Q: What surface does the antibody cover on this KTSC domain-containing protein from Eubacteriales? These are the starting sequences.

Target: MEDINKKFFVQDIPCTIQLQVHQWKVVFSYNGEVVCLKICREGALPEYYVRTAAEWMVEEYLEDRRFEELCQSMS

Starting Fv: VH: QVQLVQSGAEVRKPGASVKVSCKASGDTRTNYILSWVRQAPGQGLEWMGSIYTGTGRAAYAQKFQGRVTITADESTSTAYMELSSLRSEDTAIYYCARALHGDFAMGSWGKGTLVTVSS VL: DIQMTQSPSTLSASIGDRVTITCRASEGVSDDLAWYQQKPGKAPKLLIYKADTLQSGAPSRFSGSGSGTDFTLTISSLQPDDFATYYCQQYDKFPYTFGGGTKLEIK

Predicted complex (target, then binder):
Amino acid sequence: MEDINKKFFVQDIPCTIQLQVHQWKVVFSYNGEVVCLKICREGALPEYYVRTAAEWMVEEYLEDRRFEELCQSMS
Amino acid sequence: QVQLVQSGAEVRKPGASVKVSCKASGDTRTNYILSWVRQAPGQGLEWMGSIYTGTGRAAYAQKFQGRVTITADESTSTAYMELSSLRSEDTAIYYCARALHGDFAMGSWGKGTLVTVSS
Amino acid sequence: DIQMTQSPSTLSASIGDRVTITCRASEGVSDDLAWYQQKPGKAPKLLIYKADTLQSGAPSRFSGSGSGTDFTLTISSLQPDDFATYYCQQYDKFPYTFGGGTKLEIK
Repeated sequence: MEDINKKFFVQDIPCTIQLQVHQWKVVFSYNGEVVCLKICREGALPEYYVRTAAEWMVEEYLEDRRFEELCQSMS
Repeated sequence: QVQLVQSGAEVRKPGASVKVSCKASGDTRTNYILSWVRQAPGQGLEWMGSIYTGTGRAAYAQKFQGRVTITADESTSTAYMELSSLRSEDTAIYYCARALHGDFAMGSWGKGTLVTVSS
Repeated sequence: DIQMTQSPSTLSASIGDRVTITCRASEGVSDDLAWYQQKPGKAPKLLIYKADTLQSGAPSRFSGSGSGTDFTLTISSLQPDDFATYYCQQYDKFPYTFGGGTKLEIK
């Protein structure tokens, strides 16, 4: 297993890109829980686009979670 | 820039239903939050509900719970608001509004759809 | 539900004036506060979000401040294009709620 750590931020959340046995993944923490999203297979995207794909996926995850929190705020 | 094009004015009788559409154009399609906000003549703004188009999950103001349904069709980039059991006090301009990317303030607004409910 | 109280309801001012509009939330809304401008017959237009962030394309004479429950919208030097109705809106919790509006009129 080879990990290639690329660190970046989405909305002030630290994120790490990892390559784990032919799979690109992005890892970050949300509400005290570790979240791990599969980006793509190694080779499915040019490596220089993997960071952009990871950022997009984290942003969509955060929007989904924020909307859920708003729904839960209904009294 | 995203443009939100709403369907045309509607006239209805009390007890009927109305369905208003809101189509996004401007070459960009992403998952987003879309809200419906109405404004009665000479009155302020009132939130009716919102949908997250990524999941189809919707939430509604309690006042409209049971009478309003908000949906989205990803294949046509079109959202819908249906209001049933119409009353005269439902006469208003109905706006769709889309949240900003990365923030939930309503950054883009349709031009509004006038719905008139009269006997 | 969070009630948003705007004041004043109507404000008369002259071109060049500094104008301040206030908005108070019945509960804390953090900085999830927006300001909208609406002209007769038109849809609202976002001016300020996150309490103090100017929307792209909005004139720099508009500024917002506050957090929690007390918020202000300031126009530093009033221009003819600024005569409109202004609404605050919290988006911290559902249901989203708007202030009652402030109609800014020419003196």

A: It covers a helix near the target's C-terminus. Acidic E59, E60, E63 and D64 lead into R66, F67 and E68, followed by a nonpolar patch of L70, C71 and M74. Binder residues carry VH or VL and are numbered sequentially along each chain, while unlabelled residues are the target's. All structures and binding outcomes here come from computation, and none is a measurement.

Q: The first round combines VH Y52I, VH R57E and VH G102K. What happens?

A: In CDR-H2, VH Y52 rests against E63, D64 and F67, and VH R57 lies along F67 and C71 with a salt bridge to E68. VH G102, in CDR-H3, grazes Q11 and E63. The trio comes out far behind the start in the prediction, with no reliable placement on the target. A glutamate facing E68 may be repelled, but the blame cannot be assigned to one edit.

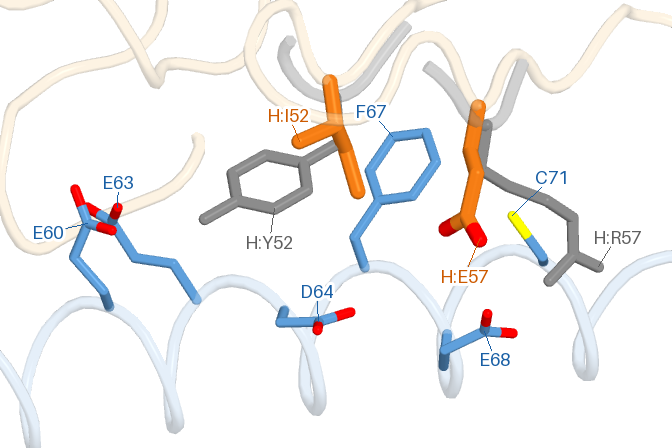
VH Y52I and VH R57E, laid onto the earlier pose near E63, D64, F67 and E68, with old side chains gray, new ones orange and target residues blue. Throughout, dashed lines are the polar contacts of just the one model drawn; the discussion ignores those that don't recur across predictions.

Q: What about VL F94I?

A: This CDR-L3 phenylalanine spans F67, L70, C71 and M74. The edit is predicted to be severely damaging, and the binding position becomes uncertain. Isoleucine is nonpolar too, but its branch next to the backbone may fit this loop poorly.

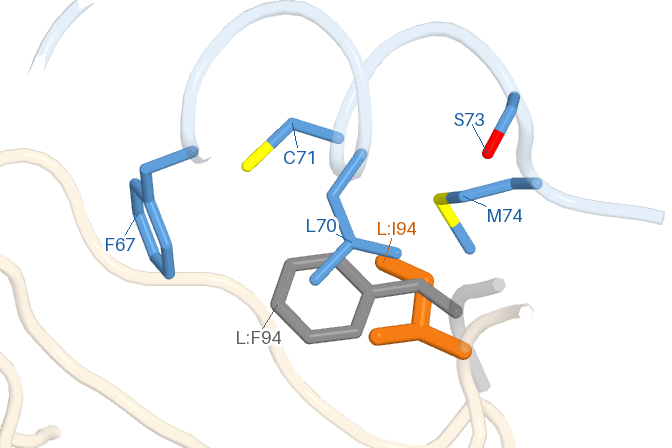
VL F94I beside F67, L70, C71 and M74.

Q: And VH Y52R?

A: The tyrosine sets an uncharged ring against E63, D64 and F67. Arginine comes out ahead in the prediction, and this design becomes the incumbent, the best so far. It forms salt bridges with E60, E63 and D64 while still touching F67, and VH N31 gains a hydrogen bond to D64. A long, positive side chain probably suits this spot, where acids border an aromatic ring.

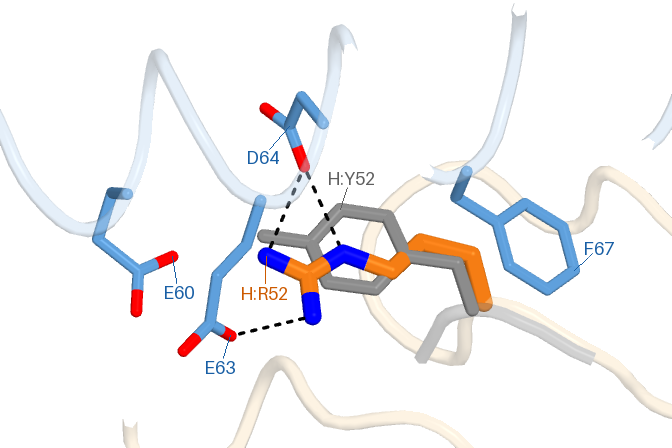
VH Y52R among E60, E63, D64 and F67.

Q: With that arginine in place, how does VL F94L fare?

A: The phenylalanine still covers F67 and the nonpolar patch. Leucine is predicted to be tolerated, without displacing the incumbent. It gives up F67 but keeps L70, C71 and M74, and VL P95 now reaches M74. The ring seems dispensable. Leucine branches farther from the backbone than isoleucine, which may explain their contrast, though isoleucine was tried without VH R52.

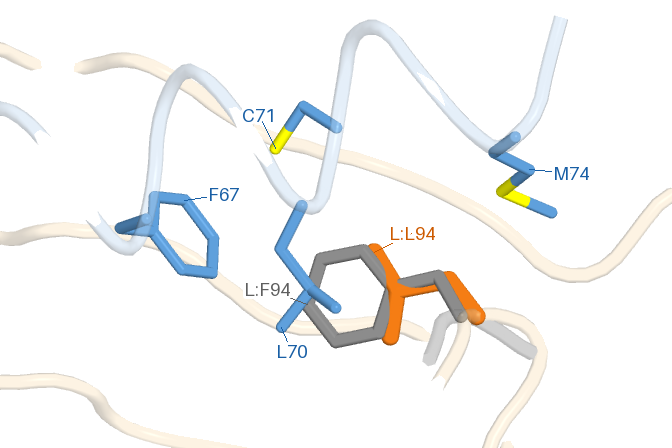
VL F94L beside F67, L70, C71 and M74.

Q: What does VH I51T do?

A: The isoleucine only brushes F67. The edit is predicted to be harmless, and the incumbent stays. Threonine makes the same faint contact, so this side chain probably contributes little to the interface.

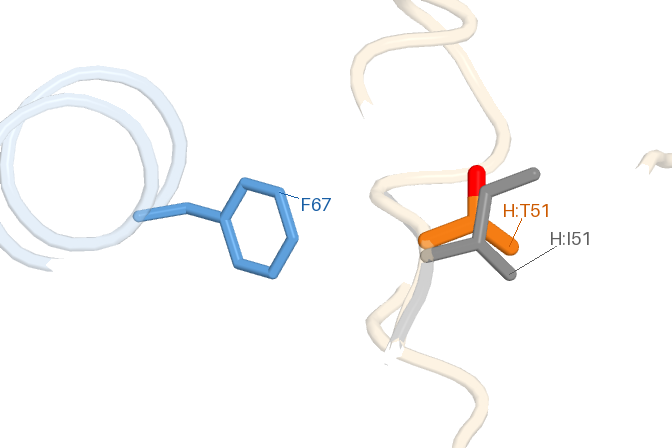
VH I51T near F67.

Q: What follows from VH R52F?

A: The arginine pairs with E60, E63 and D64 and leans on F67. Here the variant comes out behind in the prediction. Phenylalanine touches E63, D64 and F67 much as tyrosine did, but the salt bridges disappear, as does the bond from VH N31 to D64. Covering these acids appears to be worth less than pairing with them.

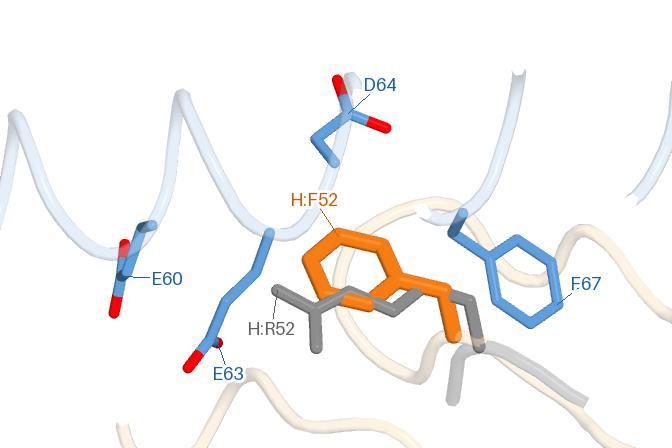
VH R52F among E60, E63, D64 and F67.

Q: And VH R52E?

A: This replaces the same acid-binding arginine with a negative residue, and it is predicted to be very harmful. The antibody shifts, leaving the glutamate against the target's R51 and hydrogen-bonded to the target's T52. VH N31 loses E60 and D64, and VH R57 loses its salt bridge to E68. Repulsion from the acidic cluster is the likely cause.

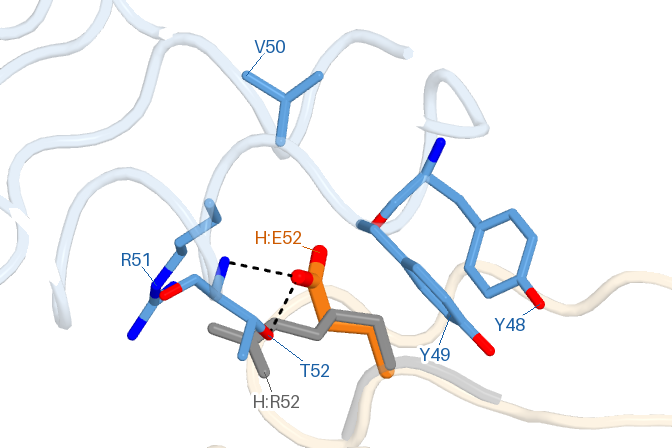
VH R52E near the target's Y48, R51 and T52, with the old binder laid onto the new pose.

Q: How does VH S50L turn out?

A: The small serine sits against F67. In the prediction, leucine comes out far behind the incumbent. It still meets F67, but VL F94 no longer does, VH N31 loses D64, and VL K50 comes close to the like-charged R66. Some contacts form elsewhere, with E68 and Q11, yet the added bulk seems to disturb the fit around F67.

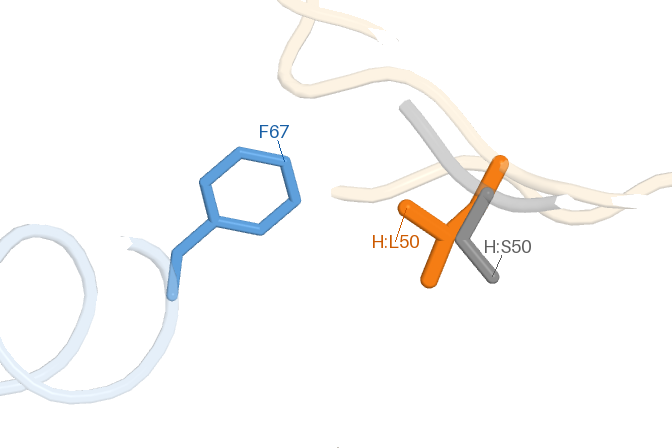
VH S50L next to F67.

Q: What of VH R29N, VH R57I and VL F94L together?

A: In the incumbent, VH R29 of CDR-H1 forms a salt bridge with E63, VH R57 forms one with E68, and VL F94 covers F67 and the nonpolar patch. The combination is predicted to be tolerated, leaving the incumbent in place. VH N29 meets W56, VH I57 lies against F67 and E68, and VL L94 keeps L70, C71 and M74. Neither salt bridge looks essential, although new contacts, including VH A59 with C71, may compensate.

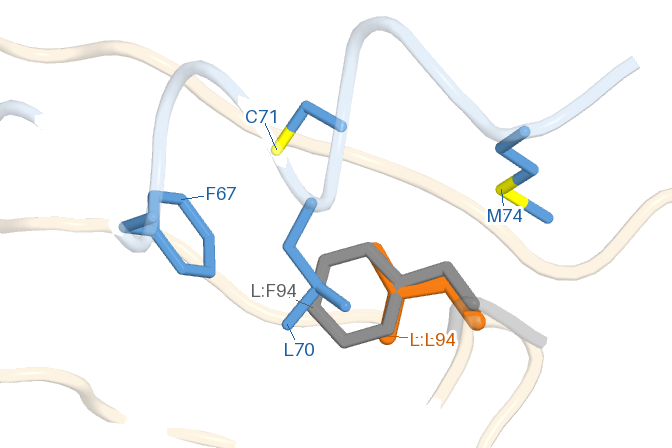
VL F94L, one of this round's edits, beside F67, L70, C71 and M74.

Q: And VH T55S with VH R57Q and VH F104I?

A: VH T55 skims D64, VH R57 touches F67, E68 and C71, and VH F104 stretches across E63, R66, F67 and L70. The set comes out level in the prediction and is not kept. Serine has no lasting contact, glutamine retains F67 and C71, and isoleucine holds only R66. New hydrogen bonds, from VH R52 to the E60 backbone and from the VH G102 backbone to Q11, may offset the losses.

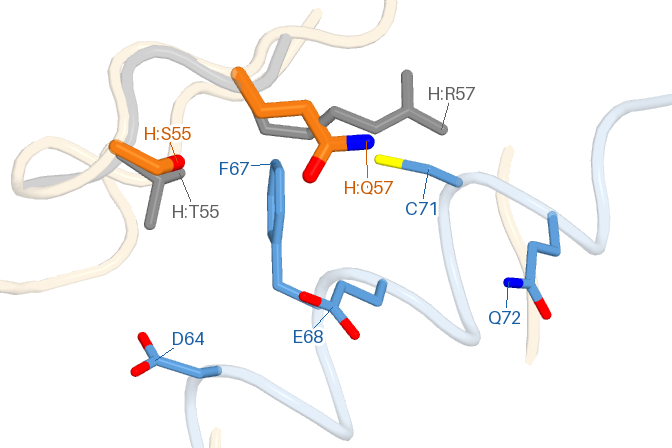
VH R57Q and VH T55S near D64, F67, E68 and C71.

Q: What happens with VH G102M?

A: The glycine offers a backbone hydrogen bond to E63 and has no side chain. The edit is predicted to be advantageous and enters the incumbent. Methionine keeps that bond, adds a backbone bond to Q11, and nestles against Q11, E59, L62 and E63. Its flexible, nonpolar side chain probably fills vacant space between the helix and the target's Q11 loop.

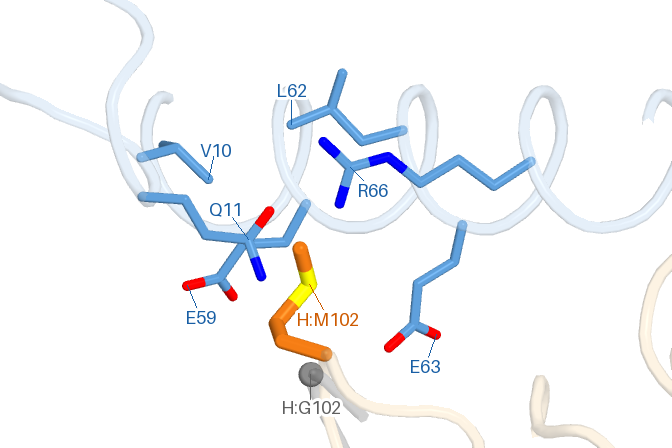
VH G102M near Q11, E59, L62 and E63.

Q: How do VH R29Y, VH I33V and VL F94L do as a set?

A: Beforehand, VH R29 pairs with E63, VH I33 touches F67, and VL F94 spans F67 and the nonpolar patch. Together the edits are predicted to be helpful, and all are carried forward. Tyrosine settles against W56, valine keeps F67, and leucine covers L70, C71 and M74, with VL P95 joining at M74. The aromatic contact with W56 could contribute, but no variant isolates it. VL F94L alone was neutral in an earlier incumbent.

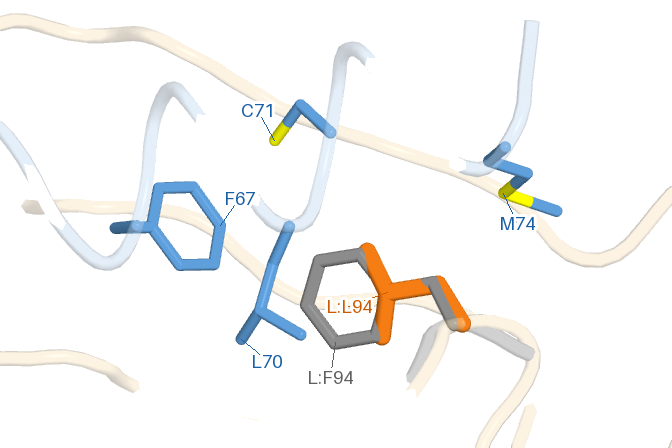
VL F94L, one edit of the set, beside F67, L70, C71 and M74.

Q: What about VH T55V?

A: The threonine is only just within reach of D64. Valine is predicted to be harmless, with no gain over the incumbent. It remains equally peripheral, which suggests that the hydroxyl matters little.

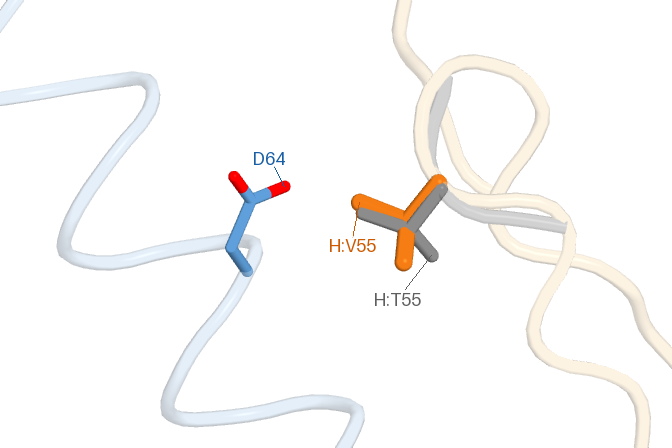
VH T55V near D64.

Q: And VH D103L?

A: The aspartate makes only glancing contact with E63. The prediction puts leucine behind. Its own contact is just as faint, while neighbouring VH F104 loses E63. The contacts explain little here, though the aspartate may help shape CDR-H3.

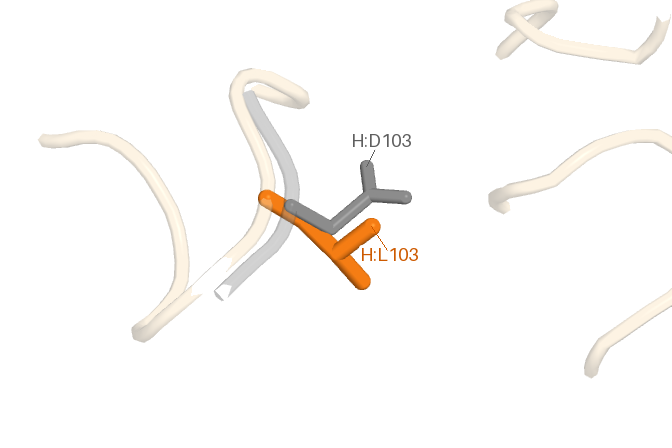
VH D103L, with no target residue close enough to be drawn.

Q: How does VH R52H compare?

A: In this incumbent, the arginine forms salt bridges with E63 and D64 and touches F67. Histidine is predicted to be damaging. It keeps only F67, while VH N31 loses D64 and VH F104 loses E63. Being shorter and mostly uncharged at neutral pH, it probably cannot pair with the acids as arginine does.

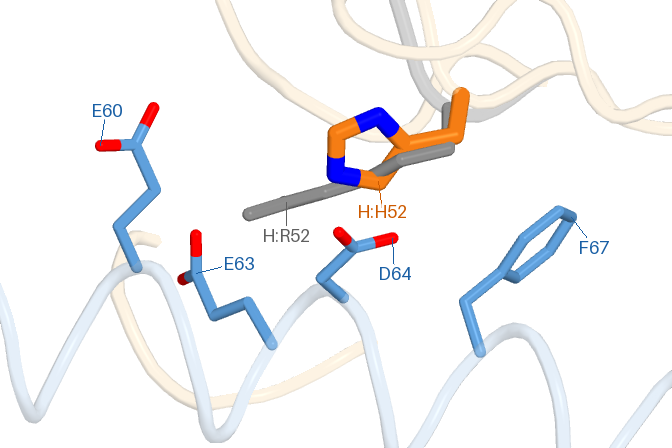
VH R52H among E60, E63, D64 and F67.

Q: What does VH M102Q do?

A: The methionine lies against Q11, E59, L62 and E63. Glutamine comes out behind in the prediction. It hydrogen-bonds to E59 and keeps the backbone bond to E63, but lets go of Q11 and L62. VH H101 also loses E59, and VL Y96 loses L70. Since the two side chains are similar in length, methionine's nonpolar character is probably what suits the site.

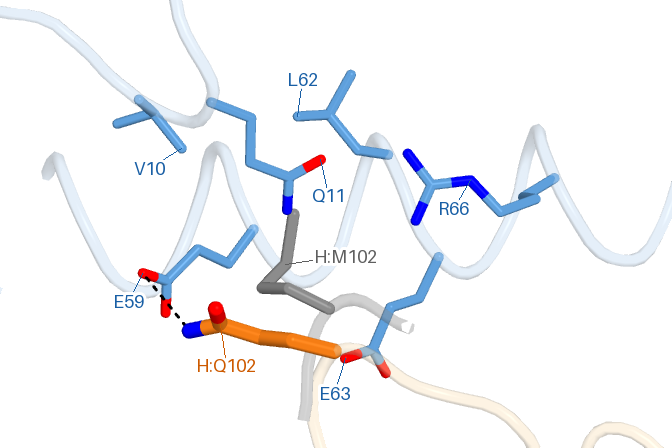
VH M102Q near Q11, E59, L62 and E63.

Q: Which design is best overall?

A: It is the incumbent carrying VH R29Y, VH I33V, VH Y52R, VH G102M and VL F94L. It comes out far ahead of the start in the prediction, with a confidently modelled interface.

Final Fv: VH: QVQLVQSGAEVRKPGASVKVSCKASGDTYTNYVLSWVRQAPGQGLEWMGSIRTGTGRAAYAQKFQGRVTITADESTSTAYMELSSLRSEDTAIYYCARALHMDFAMGSWGKGTLVTVSS VL: DIQMTQSPSTLSASIGDRVTITCRASEGVSDDLAWYQQKPGKAPKLLIYKADTLQSGAPSRFSGSGSGTDFTLTISSLQPDDFATYYCQQYDKLPYTFGGGTKLEIK

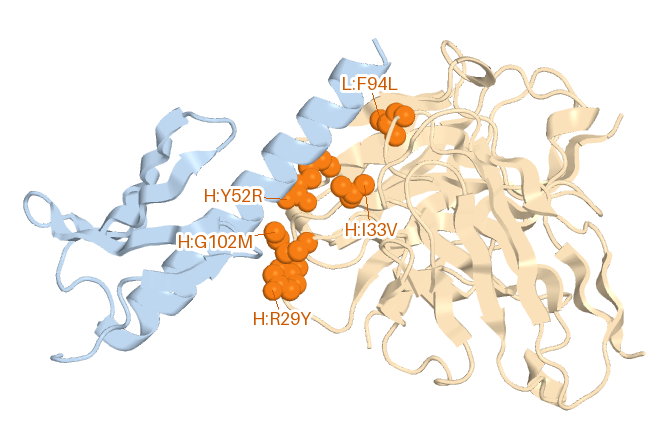
The whole final complex, with the target pale blue, the binder pale orange and the side chains that differ from the start as orange spheres.

Q: What does this target want from a binder?

A: The predictions favor a long, positive side chain at VH 52, pairing with E63 and D64 while touching F67. Arginine is ahead of tyrosine, phenylalanine and histidine there, and far ahead of glutamate. At VH 102 they favor nonpolar methionine, reaching Q11 and L62, over glycine or glutamine. VL 94 accepts leucine or phenylalanine against L70, C71 and M74.

Around these positions, VH N31 and VH H101 hydrogen-bond to the acids, and VH F104 lies across the helix. VH Y29 against W56 and VH V33 against F67 are supported only as part of a set. VH 51 and VH 55 look permissive, and VH 57 accepts uncharged replacements in the combinations tried.

The predictions argue against a negative charge facing the acidic cluster, leucine's bulk in place of VH S50, isoleucine at VL 94, and leucine in place of VH D103, even though that aspartate hardly meets the target.